Substitutions in an antibody Fv against a DUF2442 protein

The target was a DUF2442 domain-containing protein from Bacteroidota, possibly just one domain of it: MEIEVKKVWFADDHIFIQTVSGEERSHPLKWFPKLLNASIDERESYELSPFGIHWEKLDEDLSFEGFFS

The starting Fv was: VH: EVQLVQSGAEVKKPGSSVKVSCKASGGTFGKDKFSWVRQAPGQGLEWMGGIIPIFGTANYAQKFQGRVTITADESTSTAYMELSSLRSEDTAVYYCARLAIFRIGKSGSGVSWGQGTLVTVSS VL: NFMLTQPHSVSESPGKTVTISCTRSSGSIGSRAVYWYQQRPGSAPTTVIYRGTNRPSGVPDRFSGSIDSSSNSASLTISGLKTEDEADYYCQSSDSNFRYAVFGGGTKLTVL

Modelled complex:
Amino acid sequence: MEIEVKKVWFADDHIFIQTVSGEERSHPLKWFPKLLNASIDERESYELSPFGIHWEKLDEDLSFEGFFS
Amino acid sequence: EVQLVQSGAEVKKPGSSVKVSCKASGGTFGKDKFSWVRQAPGQGLEWMGGIIPIFGTANYAQKFQGRVTITADESTSTAYMELSSLRSEDTAVYYCARLAIFRIGKSGSGVSWGQGTLVTVSS
Amino acid sequence: NFMLTQPHSVSESPGKTVTISCTRSSGSIGSRAVYWYQQRPGSAPTTVIYRGTNRPSGVPDRFSGSIDSSSNSASLTISGLKTEDEADYYCQSSDSNFRYAVFGGGTKLTVL
Repeated sequence: MEIEVKKVWFADDHIFIQTVSGEERSHPLKWFPKLLNASIDERESYELSPFGIHWEKLDEDLSFEGFFS
Repeated sequence: EVQLVQSGAEVKKPGSSVKVSCKASGGTFGKDKFSWVRQAPGQGLEWMGGIIPIFGTANYAQKFQGRVTITADESTSTAYMELSSLRSEDTAVYYCARLAIFRIGKSGSGVSWGQGTLVTVSS
Repeated sequence: NFMLTQPHSVSESPGKTVTISCTRSSGSIGSRAVYWYQQRPGSAPTTVIYRGTNRPSGVPDRFSGSIDSSSNSASLTISGLKTEDEADYYCQSSDSNFRYAVFGGGTKLTVL
């Protein structure tokens, strides 16, 4: 069954995802300095793929594998 | 670039245990996935298990469940695999492999391999 | 709980193109990353394709990966074959929860 991410958001110095089935995962932003130090506009400028979240301008990725492992 | 250096070859008797180390340099050790893969003479690659050190929990192939223990020491950037109750069919080259678990299509992603550790089990 | 099936061997002449298949027995091939490894005799494996279609730095662009959802398979294609490409090739993928990995049985490529 494919994981389909419904929402991505930032709160409490964490990045969160939620799947269409309602499952939530998060990482502390301190693990990803490029996201931690980015502006709100930069954090929101991402693209989703089947494999994860991509910030082209920040040169940063967060794989769904990393969230669900 | 991540480099993985494994401990040296070992000769073991049946029924004993072996613990192989894999020291990583050049990466973000805690955020990498470290897998152990073995290859018996003339055979293919066989996944044994893996760990993401910051999560602390290892996963094992069912064939090895109960005989293998995979651990990581962040202070030394070293992953370990211990295989117990050794038999002659456990004679193989044991590899560690590292995946940048978070990167997808950019530099710094991909899989790095250690040089391999020959473990020979003979009476 | 799945298998990856590869042909046992393939062969082709220098300068030609070969495709090595990797068929997944259950679950969608496209829902998890597929990796391809090259292994020459006596050496550790090296990565030629990661996450389906990506090449590590230093891997020639004549190596390419693809996914075919209709046959539930991944493929490694090597064009412009060179004698140095003669090696064993393994595919790898993971289960639906990313907890377990499975290797294909390996394919011996002979360049004649």

The site combined a largely acidic strand at D59 to S63, helical residues including W31, E65 and G66, and loop residues such as F32, F51 and S69. Target residues carry no prefix here, while H: and L: mark the binder's heavy and light chains, each numbered sequentially. Nothing was measured in a lab: every structure and every effect came from computational prediction.

The first mutant was H:F55P, in CDR-H2, where the phenylalanine lay against W31 and S69. Under this substitution, predicted affinity went down, and the start remained the running best. No reliable pose emerged, but proline removes the aromatic ring and constrains the backbone, and either could have mattered.

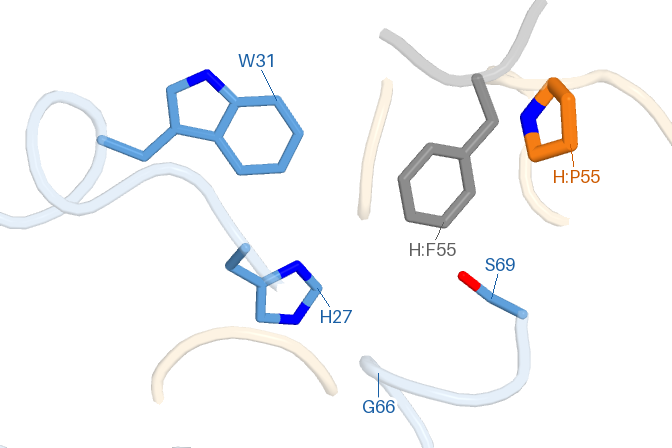
H:F55P near W31 and S69, with the old side chain gray, the new one orange and target residues blue. Only one of the repeated predictions is pictured each time, with dashes for its possible hydrogen bonds; the description keeps to bonds found in a majority of the models.

H:F55I replaced the same ring on W31 and S69 with a branched aliphatic side chain. It probably made little difference to binding, and was not kept. Isoleucine retained W31 but not S69, while L:R32 gained a hydrogen bond to the I3 backbone, which may have offset the loss.

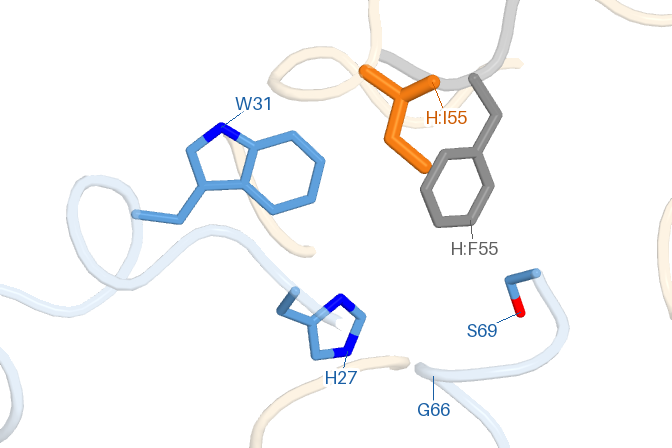
H:F55I beside H27, W31, G66 and S69.

H:F102K changed a CDR-H3 residue that rested on H27 and G66 and shared a main-chain hydrogen bond with S63. With lysine in the binder, predicted affinity fell sharply. The complex could not be placed with confidence; a likely cost was putting a flexible, charged side chain where a flat hydrophobic one had fitted.

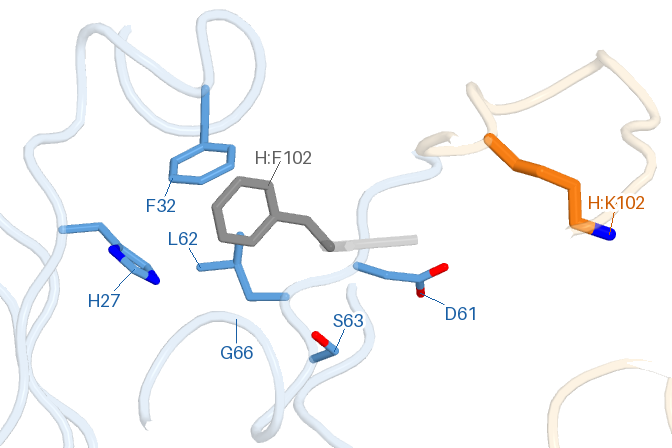
H:F102K laid onto the earlier design's pose, with H27, F32, S63 and G66.

H:I101Q/L:N97M altered both third CDRs. H:I101 had leaned on E65 and hydrogen-bonded to S63 through its backbone, whereas L:N97 only grazed F68. Relative to the running best, modelled binding deteriorated. There was no dependable pose. Losing the isoleucine's nonpolar contact was a plausible cause, though the substitutions were not separated.

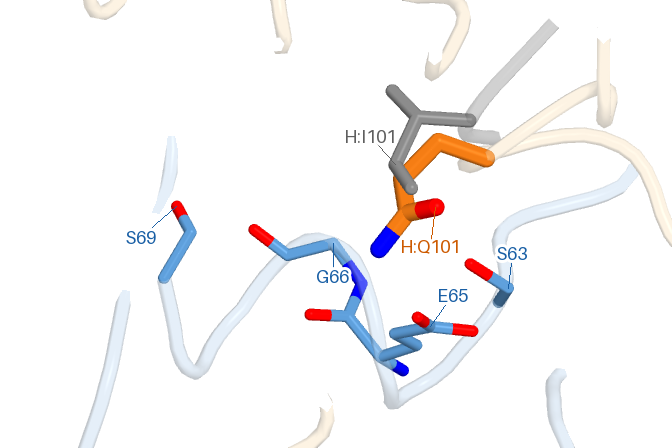
H:I101Q beside S63, E65, G66 and S69.

H:F102Y added a hydroxyl to the ring that sat against H27 and G66. Under this change, computed affinity went down. The pose was uncertain, but aromaticity alone seemed insufficient, perhaps because the hydroxyl lacked room or a hydrogen-bond partner.

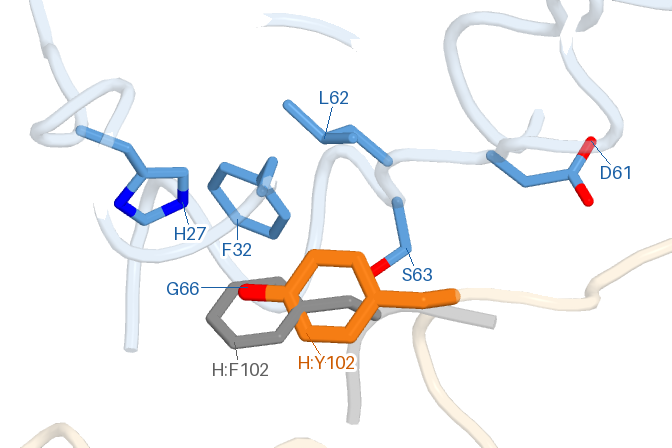
H:F102Y among H27, F32, S63 and G66.

H:F102S/H:G105A exchanged that ring for a small polar group and added a methyl to a glycine that just brushed D61. The pair probably impaired binding severely. No trustworthy pose was available. Loss of the ring would fit the other H:F102 mutants, but alanine might also have restricted the loop.

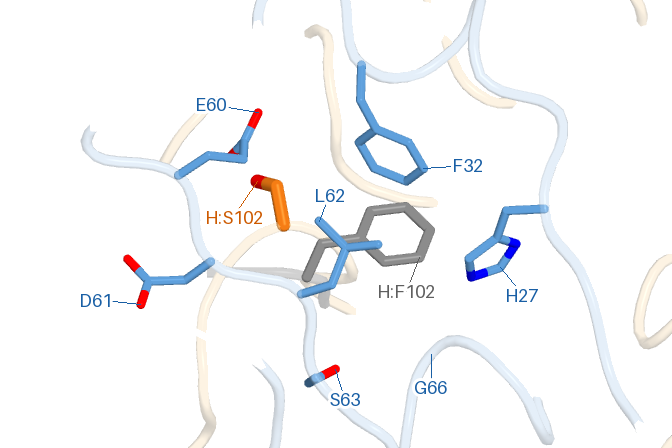
H:F102S with H27, F32, D61, S63 and G66.

H:T57R/L:A33G changed two residues, in CDR-H2 and CDR-L1, that had no consistent contact with the target. When both went into the binder, predicted affinity rose greatly, and this mutant became the running best. H:R57 hydrogen-bonded to the S69 backbone, while L:G33 still made no lasting contact. In CDR-H3, H:R103 now pressed against D61 and H:S107 hydrogen-bonded to it. Arginine's reach may have supplied an extra anchor, or glycine may have let neighbouring loops settle; neither was tried alone.

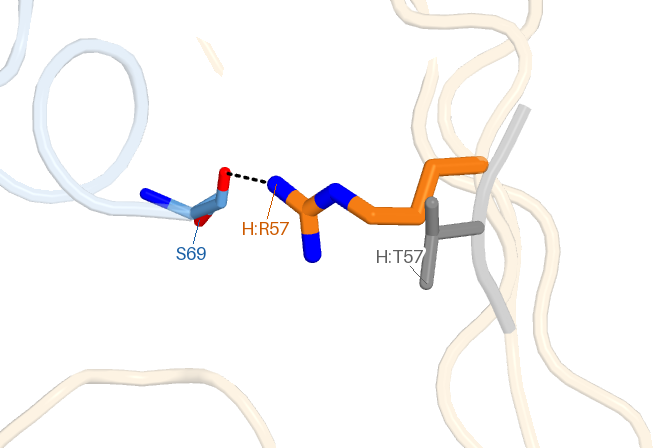
H:T57R next to S69.

L:R32L removed a CDR-L1 arginine that formed a salt bridge with E2, hydrogen-bonded to the P50 backbone and lay against F51. Relative to the running best, predicted binding improved, and the substitution was carried forward with the previous two. Leucine nestled against I3 and F51, and L:F98 picked up F68. Nonpolar contact with this patch seemed to be worth more than the arginine's polar bonds, which must compete with water.

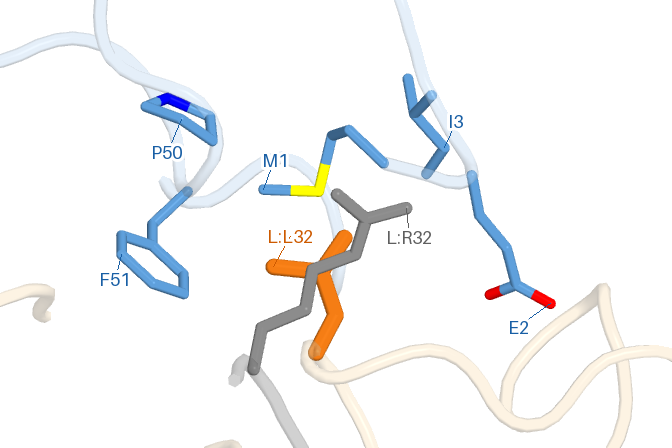
L:R32L with E2, I3, P50 and F51.

H:F102P replaced a phenylalanine that now touched F32 as well as H27 and G66, and still paired with the S63 backbone. Under this substitution, expected affinity went down steeply. No convincing pose was found. Proline lacks both the aromatic ring and a backbone amide hydrogen, so it could have upset packing and pairing together.

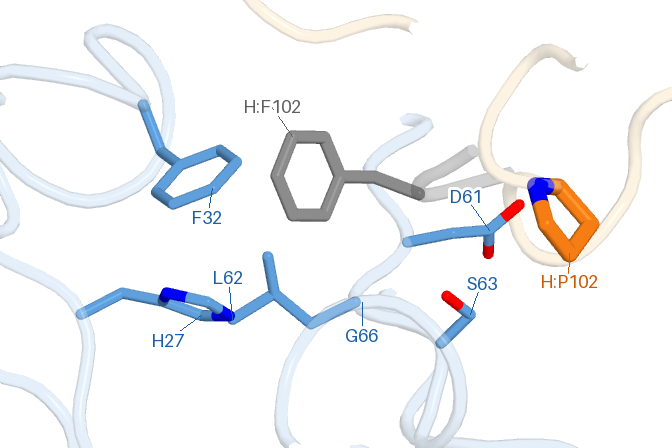
H:F102P laid onto the earlier design's pose, with H27, F32, S63 and G66.

H:F55V/H:I101S shrank two hydrophobic residues, the first by now contacting H27, W31 and S69, the second resting on E65 with its backbone bonded to S63. Together they probably weakened binding a great deal. The pose was unresolved, and lost nonpolar surface at either position could have been responsible.

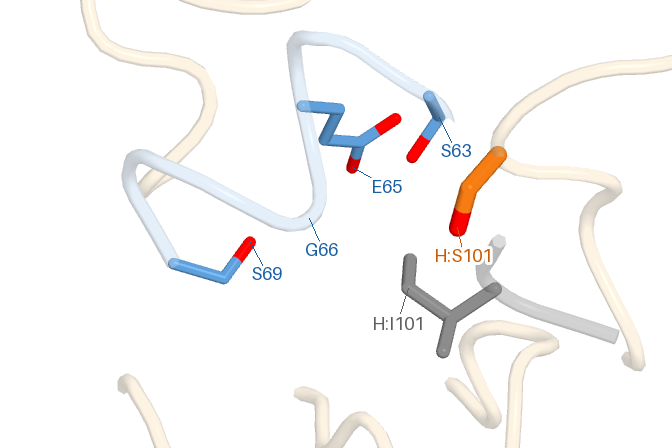
H:I101S near S63, E65, G66 and S69.

H:I101L/L:F98H swapped the isoleucine on E65 for its isomer and changed the CDR-L3 ring that contacted I3, E65 and F68. With these in the binder, predicted affinity roughly held, and the running best stood. Leucine kept the S63 bond and touched E65 and G66, while histidine lay against F68 and S69. L:L32 also reached F64, and L:N54 reached F51. The new contacts may have balanced those lost.

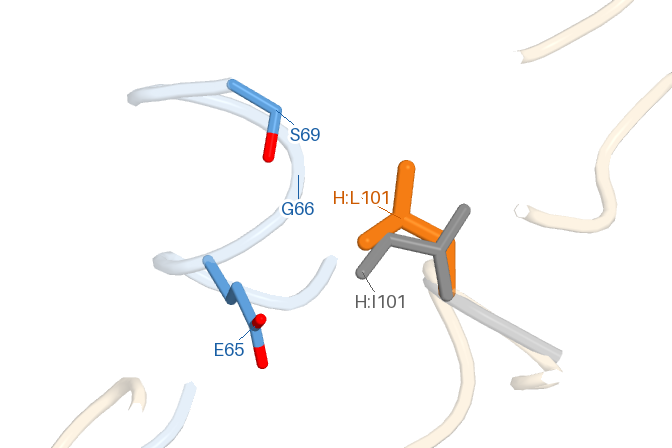
H:I101L beside E65, G66 and S69.

H:F55L put leucine in place of the ring spanning H27, W31 and S69. Against the running best, modelled binding deteriorated markedly. Leucine kept only W31. H:R103 lost its salt bridge and hydrogen bond to D59, and H:K31 shifted its packing from F32 to W31, although H:F102 gained W31 and H:I101 gained a main-chain bond with G66. The interface appeared to have rearranged at the expense of the acidic strand. The contacts did not fully explain why isoleucine had been tolerated, but it has a different shape and was tried in an earlier background.

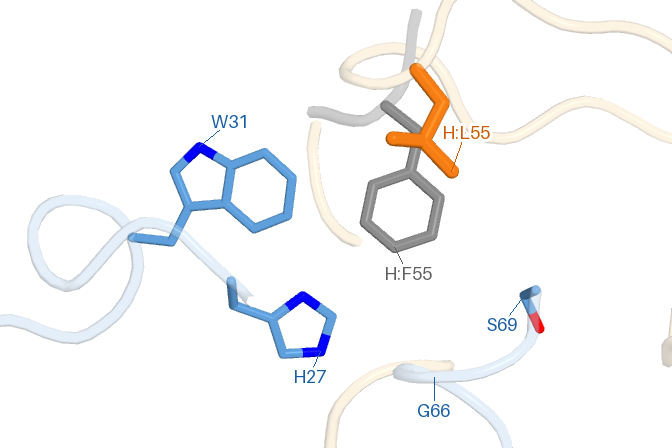
H:F55L with H27, W31, G66 and S69.

H:F102T placed a small branched side chain where the ring met H27, F32 and G66. Under it, computed affinity dropped a long way. The main-chain bond to S63 survived, but the ring's contacts vanished. So did those of H:K31 with F32 and H:F55 with S69, along with the H:R103 hydrogen bond to D59. Backbone pairing was apparently not enough, and the ring may also have held its neighbours in position.

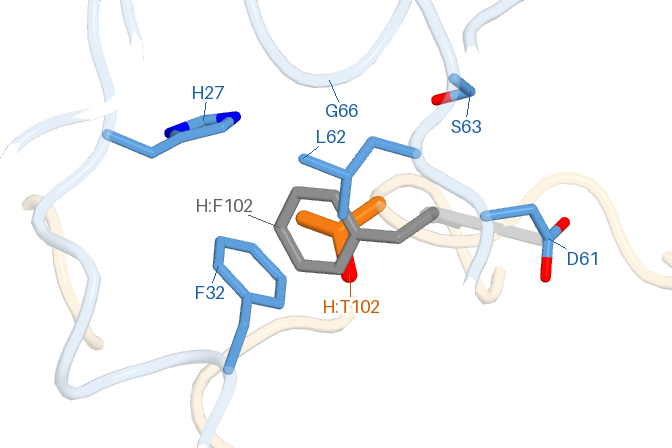
H:F102T among H27, F32, S63 and G66.

H:I104R/L:S28Q changed an isoleucine that fitted against F51, G52, D61 and S63, with its backbone bonded to D61, and a serine with no regular target contact. The pair probably impaired binding badly. Arginine formed a salt bridge with D61 and touched F51, H54 and D61, but lost G52, S63 and the backbone bond; glutamine merely skimmed M1. A new ion pair seemed a poor trade for a compact hydrophobic fit, though the arginine's effect was not isolated.

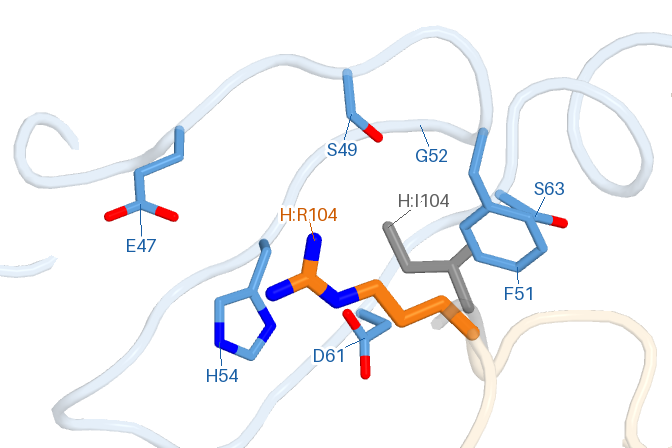
H:I104R with F51, G52, H54, D61 and S63.

H:I52L/H:R103N altered an isoleucine in glancing contact with S69 and the arginine that formed salt bridges with D59, E60 and D61 and bonded to the D59 backbone. When both were put in, predicted affinity fell heavily. No pose was secure. A short, neutral asparagine cannot make those salt bridges, which was the likeliest explanation, although H:I52L may have contributed.

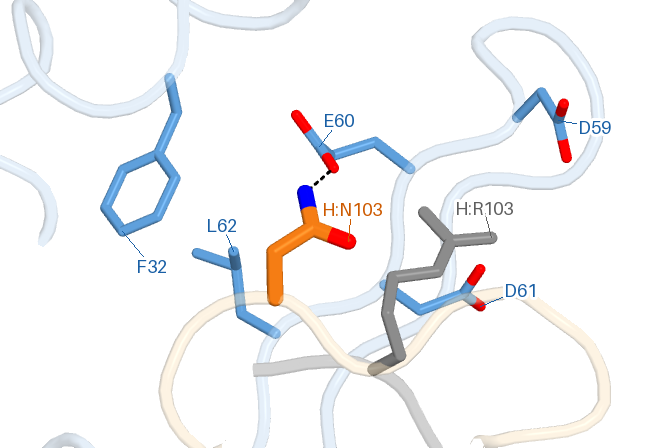
H:R103N near F32, D59, E60 and D61.

The best design overall was H:T57R/L:R32L/L:A33G, which had a confidently modelled interface and was predicted to bind far better than the start: VH: EVQLVQSGAEVKKPGSSVKVSCKASGGTFGKDKFSWVRQAPGQGLEWMGGIIPIFGRANYAQKFQGRVTITADESTSTAYMELSSLRSEDTAVYYCARLAIFRIGKSGSGVSWGQGTLVTVSS VL: NFMLTQPHSVSESPGKTVTISCTRSSGSIGSLGVYWYQQRPGSAPTTVIYRGTNRPSGVPDRFSGSIDSSSNSASLTISGLKTEDEADYYCQSSDSNFRYAVFGGGTKLTVL

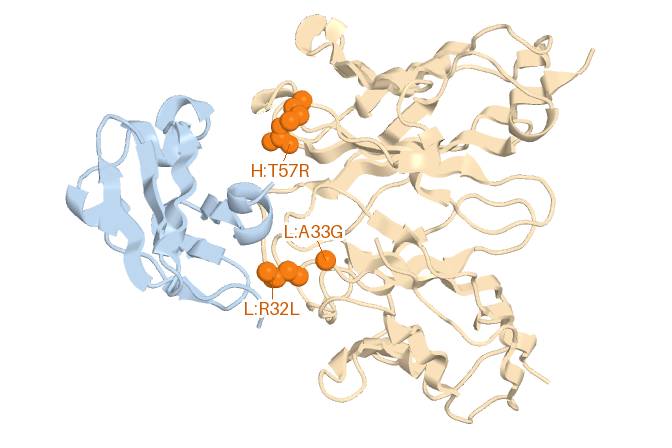
The whole final complex, with the target pale blue, the binder pale orange and the side chains that differ from the start as orange spheres.

The predictions favored a binder centred on CDR-H3. The clearest preference was for phenylalanine at H:102, against H27, F32 and G66, where every replacement tried fared worse, even tyrosine. Paired substitutions suggested, less firmly, an aliphatic residue at H:101 against E65, arginine at H:103 facing D59 to D61, and a compact hydrophobic residue at H:104 beside F51 and G52.

Around that core, the predictions favored phenylalanine at H:55 on W31, leucine over arginine at L:32 against I3 and F51, and arginine at H:57 reaching the S69 backbone, accompanied by glycine at L:33. They argued against proline or leucine at H:55, against giving up the positive charge opposite the acidic strand, and against polar or charged side chains at the hydrophobic positions of CDR-H3, even where a salt bridge was within reach.